# Fitting a helical minibinder to a CheY-like receiver domain

A binder that covers a hydrophobic patch must also accommodate the polar groups around it, because any group stripped of water needs a new partner. The site considered here, on a CheY chemotaxis protein or CheY-like receiver domain from Flavobacterium noncentrifugens, poses this problem. Leucine, valine, isoleucine and phenylalanine side chains lie beside glutamate, lysine and exposed backbone.

Target sequence: MFNTPKIMYKGSTNAPLPITLLYASDNAVAQGDFRAAVDNMSGNFKSAPLTAEYLVSKQQPPPGTIIFVDCYYSNFTGYQIIQFLKKSKLFFKIPIVVLSKINDYRTQETCWLLGADFYTVQPDSLQEFALLLECLVKLDWPTRKRDKKEFIYSLKNKITA

Starting minibinder, 63 residues: MTLKEIAEKYARIHKLLMKRMREVLEKIESGDFEDIEEDIEDLKFYADYIASELGSDLSEALK

The binder's second helix lays Phe45, Tyr46 and Tyr49 across the patch formed by target Leu55, Val56, Ile81 and Phe84. Its first helix meets the polar rim, where Arg12 pairs with target Glu53 and Arg20 hydrogen-bonds to the target backbone.

All structures and binding outcomes here are predictions, with no measurements behind them. Each mutant is made from, and compared with, the best design so far, called the parent.

## The aromatic face of the second helix

For the F45K mutant, the predicted strength of binding shrinks sharply. In the parent, Phe45 rests against target Leu55, Gln80, Ile81 and Phe84, whereas the mutant cannot be placed reliably on the target. Lysine probably fails because it replaces a broad ring with a flexible, charged chain in largely nonpolar surroundings.

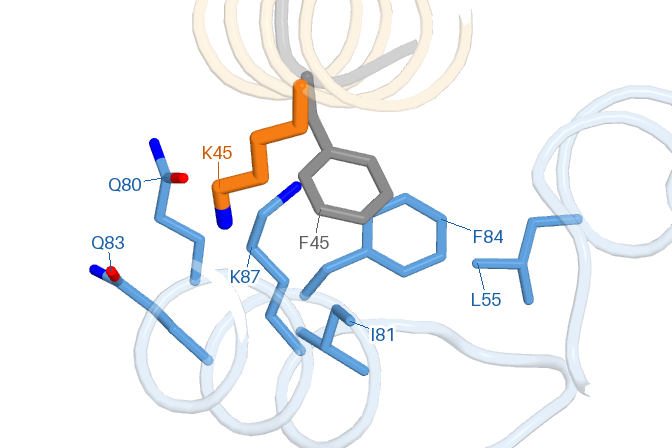
F45K beside target Leu55, Ile81 and Phe84, with the old side chain gray, the new one orange and target residues blue. Only one of the repeated predictions is pictured each time, with dashes for its possible hydrogen bonds; the text counts only contacts that most of the models share.

The binder receives E38W+Y46W+S56K, and the predicted outcome is a steep decline in binding. Tyr46 contacts target Leu55, Val56 and Phe84, while Glu38 and Ser56 only graze target Lys87 and Asp26, respectively. No dependable complex emerges. Tryptophan may be too bulky at position 46, but the three effects cannot be separated.

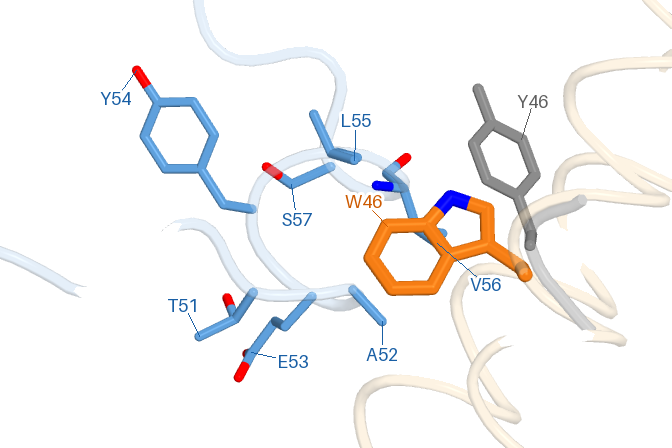
Y46W near target Leu55 and Val56.

Against the parent, the F45Y mutant loses heavily on predicted affinity. Only a hydroxyl is added to the ring facing target Leu55, Ile81 and Phe84, yet the binding mode becomes uncertain. As with lysine, the likely cost is burying a polar group.

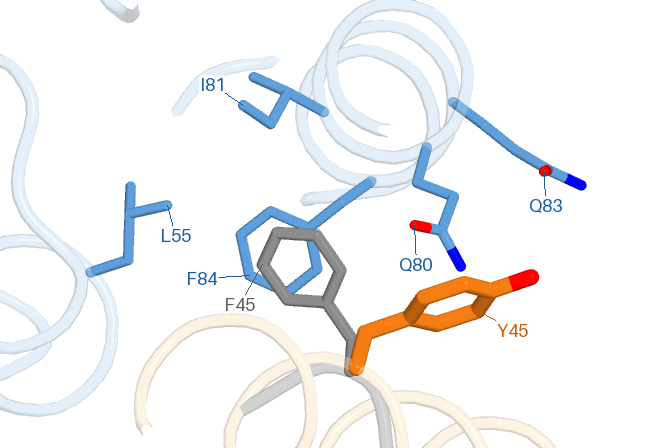
F45Y among target Leu55, Gln80, Ile81 and Phe84.

For F45Y+I50L+S56P, modelled binding weakens greatly. Ile50 lightly touches target Ala52 and Val56 in the parent, and the mutant has no trustworthy placement. Proline may disturb the binder's helix, although F45Y alone suffices for a large loss.

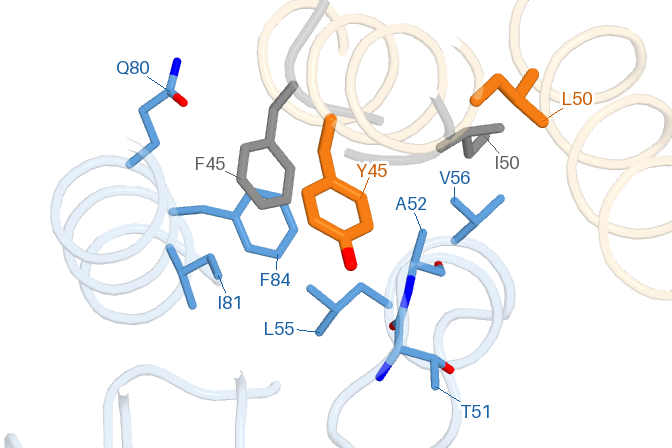
F45Y+I50L opposite target Ala52, Leu55, Val56 and Phe84.

The change R20Y+D42E+Y49N brings a large decline in predicted binding. It removes the arginine that bonds to the backbone of target Val56 and Ser57, and lengthens the acid lying against target Phe84. It also removes Tyr49, which bonds to the backbone of target Leu50 and contacts target Thr51, Ala52, Leu55 and Ile81. The new contacts are uncertain, and no single mutation can be blamed.

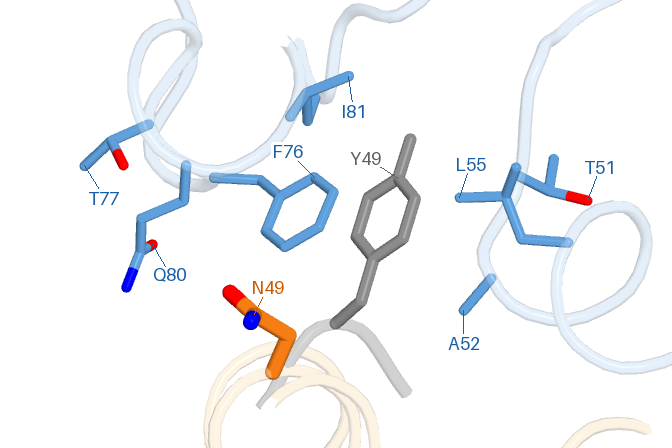
Y49N near target Thr51, Ala52, Leu55 and Ile81.

Compared with the parent, Y49Q roughly ties on predicted affinity. Glutamine gives up the tyrosine's hydrogen bond and packing, and only brushes target Ala52, Thr77, Gln80 and Ile81. Meanwhile, binder Leu16 settles against target Val56. Despite its extensive contacts, the ring at position 49 appears dispensable. The parent is retained.

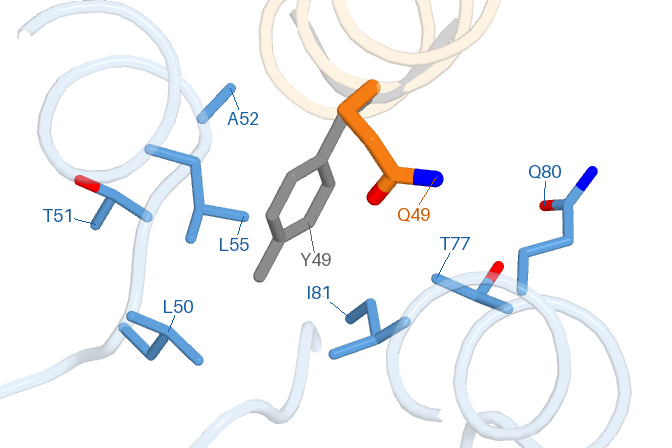
Y49Q near target Ala52, Thr77, Gln80 and Ile81.

## The first helix and the polar rim

For L16R+L17Y+E23D, the expected strength of binding falls sharply. The original residues make only glancing contacts: Leu16 with target Glu53, Val56 and Ser57, Leu17 with target Val56, and Glu23 with target Lys58. The mutant lacks a credible bound structure, and these slight contacts do not explain the loss.

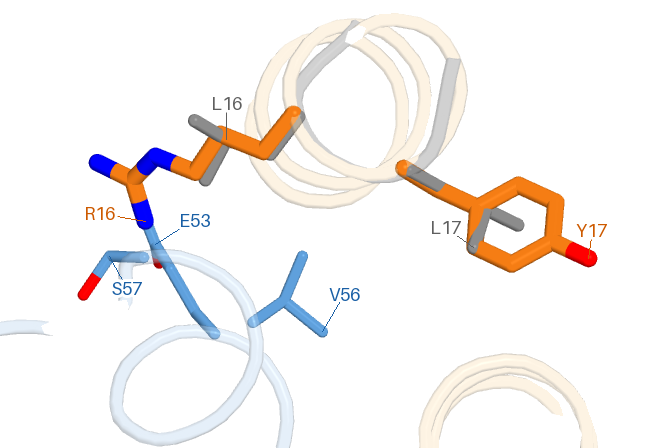
L16R+L17Y beside target Glu53, Val56 and Ser57.

The binder receives L16R alone, and the outcome is a decline in predicted binding. Arginine lies against target Glu53 and Val56 and forms a salt bridge with that glutamate, while binder Ser56 gains a hydrogen bond to the backbone of target Asp26. Added contacts need not be profitable. Target Glu53 already pairs with binder Arg12 in the parent, so a second arginine may not repay the cost of shedding its water.

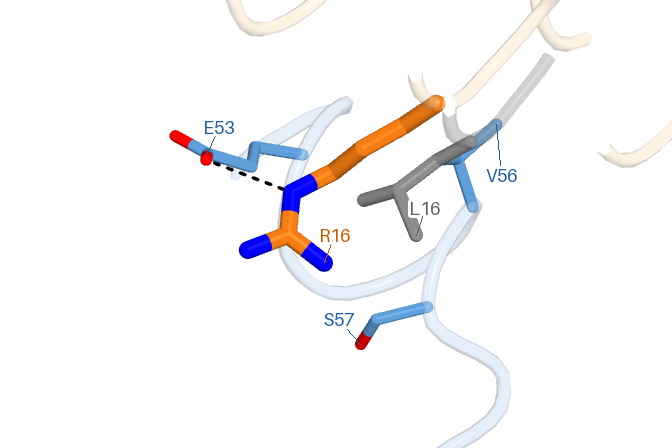
L16R beside target Glu53, Val56 and Ser57.

## The hydrophobic patch

Against the parent, F45Y+Y49H+I50T loses by a wide margin on computed affinity. Tyr45 keeps the phenylalanine's partners, and Thr50, like isoleucine, skims target Ala52 and Val56. His49 contacts only target Ala52 and Ile81, without the backbone hydrogen bond. Binder Arg12 and Leu17 gain packing against target Glu53 and Val56, respectively, while Asp42 loses its contact with target Phe84. Tyrosine can evidently occupy position 45, which suggests that its drawback is more polarity than size.

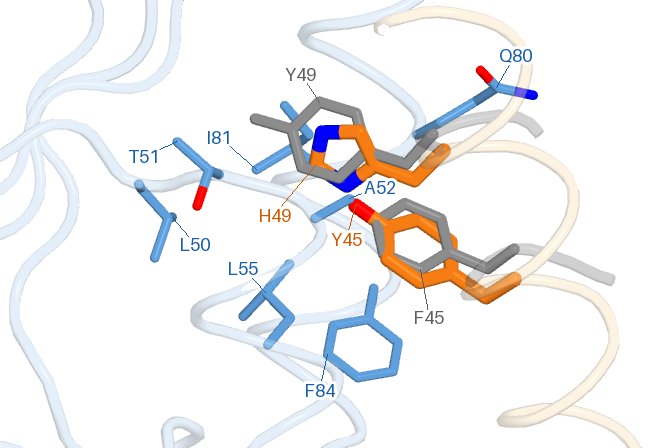
F45Y+Y49H facing target Ala52, Leu55, Ile81 and Phe84.

For R12L+F45Y+Y46Q, predicted binding strength drops steeply. Besides carrying the unfavorable F45Y, this mutant removes the charge that pairs with target Glu53 and the ring that covers target Leu55, Val56 and Phe84. No reliable complex results, and the separate costs remain unknown.

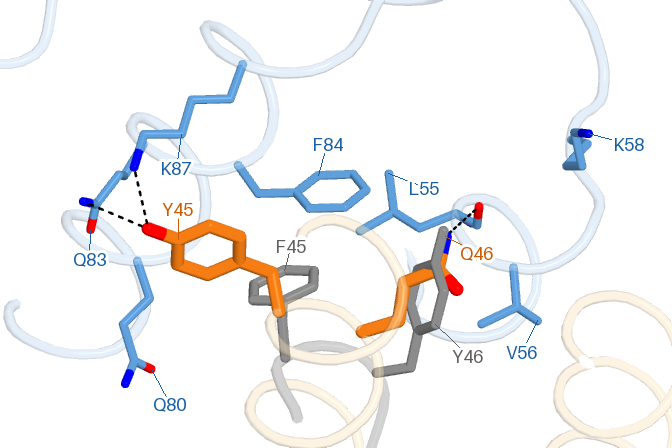
F45Y+Y46Q facing target Leu55, Val56 and Phe84.

## The margins of the interface

The mutation G55I is made, and the outcome is an improvement in predicted binding. Neither glycine nor isoleucine holds a steady contact with the target, but neighboring Ser56 gains a hydrogen bond to the backbone of target Asp26. Replacing a flexible glycine may steady the second helix, so the benefit is probably indirect. This mutant becomes the parent.

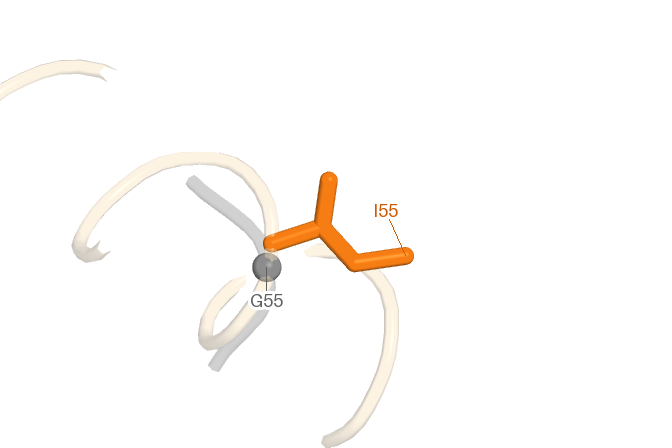
G55I, with no target residue near enough to be drawn.

Against the new parent, R20W loses heavily on modelled affinity. Although Arg20 lies against the like-charged target Lys58, it hydrogen-bonds to the backbone of target Val56 and Ser57. Tryptophan removes the repulsion but leaves no convincing binding mode, presumably because its rigid ring cannot reproduce arginine's reach and hydrogen bonds.

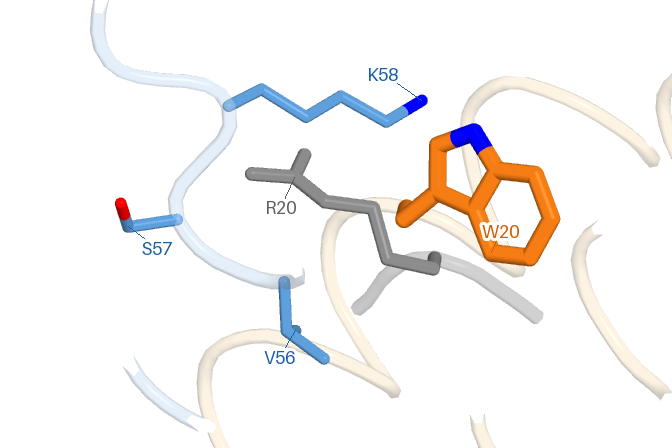
R20W beside target Val56, Ser57 and Lys58.

For H14Y+L16Y+Y49L, the predicted strength of binding grows. Leu16 contacts target Glu53 in this parent, whereas Tyr16 lies against target Val56 and Ser57. Leu49 keeps only target Ala52 of the tyrosine's partners, and position 14 has no steady target contact before or after. Hydrogen bonds from binder Arg20 to target Ser57 and from binder Ser56 to target Asp26 are lost. An uncharged ring at position 16 may suit the rim, but no mutant isolates it. All three mutations join G55I in the parent.

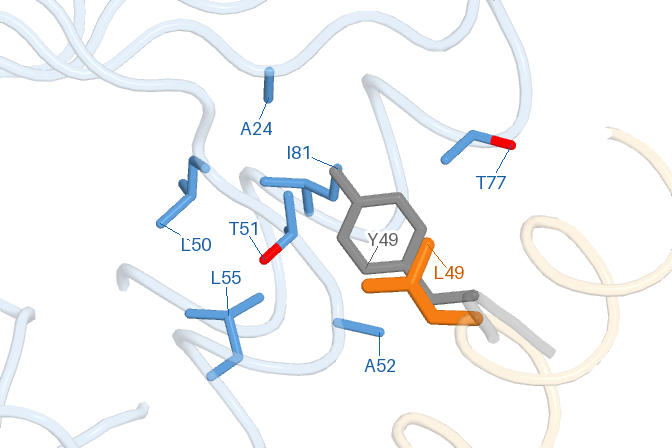
Y49L near target Thr51, Ala52, Leu55 and Ile81.

The binder receives K44A, with essentially no change in predicted binding. Neither side chain engages the target steadily, which fits helical geometry: a residue next to Phe45 points in a different direction. The mutation is not kept.

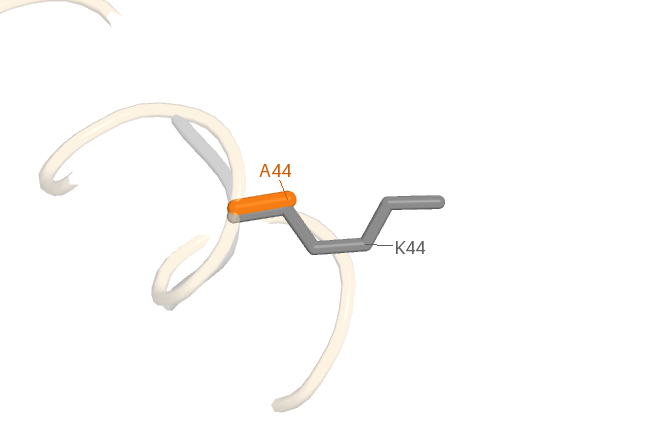
K44A, with no target residue within drawing range.

Compared with the parent, K19E+R20W+E38D falls far behind on predicted affinity. Lys19 has no steady target partner and Glu38 only grazes target Lys87, but Arg20 still bonds to the backbone of target Val56. The mutant's placement is uncertain, and R20W, already damaging alone, is the likeliest cause.

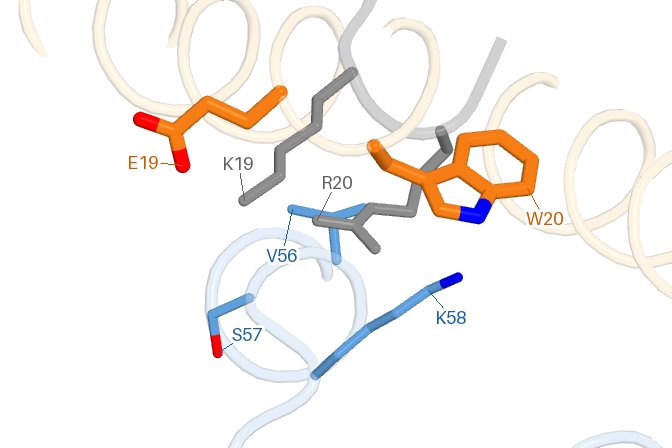
K19E+R20W near target Val56, Ser57 and Lys58.

## Charged side chains around the patch

For L17A+E38V+E53A, computed binding weakens greatly. Leu17 and Glu38 touch the target only lightly, whereas the binder's own Glu53 rests on target Thr51 and Ala52 and hydrogen-bonds to the backbone of the latter. Losing that bond is a plausible cause, but the mutant gives no dependable structure and E53A is not tested alone.

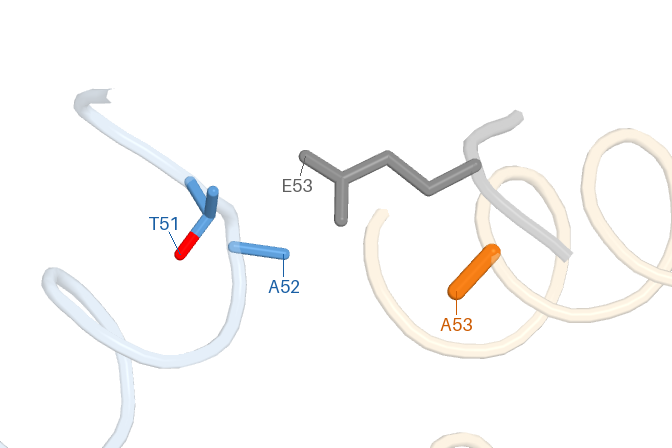
Binder E53A beside target Thr51 and Ala52.

The change D42W produces a large decline in predicted binding. Asp42 lies against target Phe84, and with tryptophan the complex can no longer be modelled with confidence. Although aromatic rings often pair well, binder Phe45 and Tyr46 already contact this phenylalanine and may leave no room for another ring.

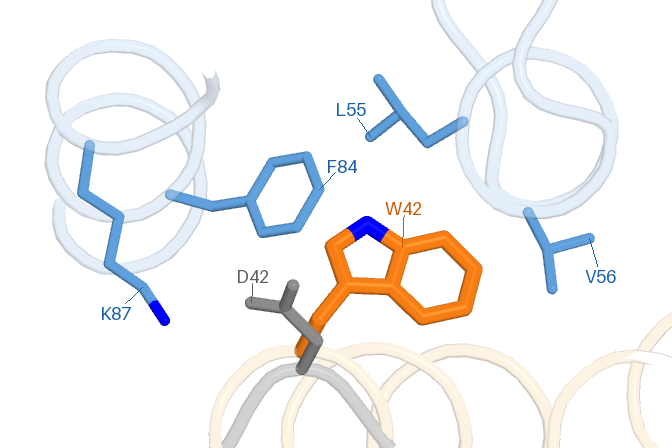
D42W near target Phe84 and Lys87.

Against the present parent, R20W again loses heavily on predicted affinity. The arginine that bonds to the backbone of target Val56 and leans on target Lys58 is gone, and no reliable arrangement takes its place. The preference for arginine over tryptophan thus holds with Tyr16 nearby.

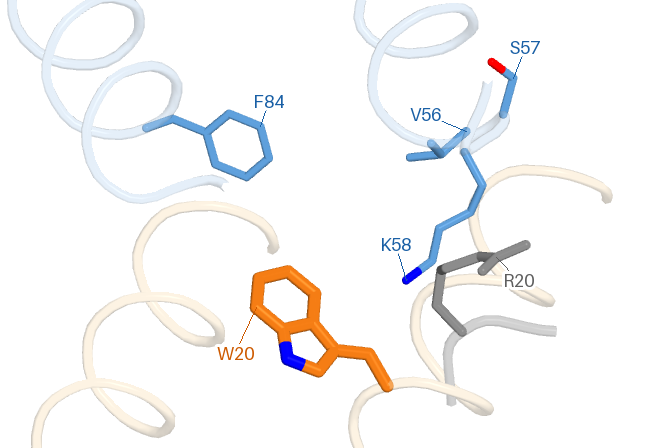
R20W near target Val56, Ser57, Lys58 and Phe84.

## The interface as a whole

The best design carries H14Y+L16Y+Y49L+G55I. Its interface is confidently modelled, and it is predicted to bind better than the starting design.

Final sequence: MTLKEIAEKYARIYKYLMKRMREVLEKIESGDFEDIEEDIEDLKFYADLIASELISDLSEALK

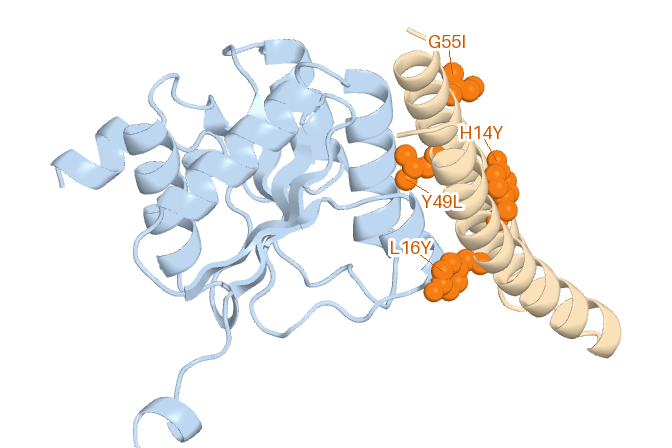
The final complex, with the target pale blue, the binder pale orange and side chains that differ from the start as orange spheres.

The predictions favor a nonpolar ring, phenylalanine, at binder position 45 against target Leu55, Ile81 and Phe84, and arginine at position 20 to reach the backbone of target Val56. Single mutations support both choices. Binder Tyr46 on the patch, Arg12 in its salt bridge and Glu53 at the target backbone also appear worth keeping, although they are changed only in combination.

Position 49 is more permissive, accepting glutamine alone and leucine in combination. The favored design also has an uncharged ring at position 16, and isoleucine in place of the helical glycine at position 55. The predictions disfavor lysine or tyrosine at position 45, tryptophan at positions 20 and 42, and arginine at position 16, even though that arginine makes a new salt bridge.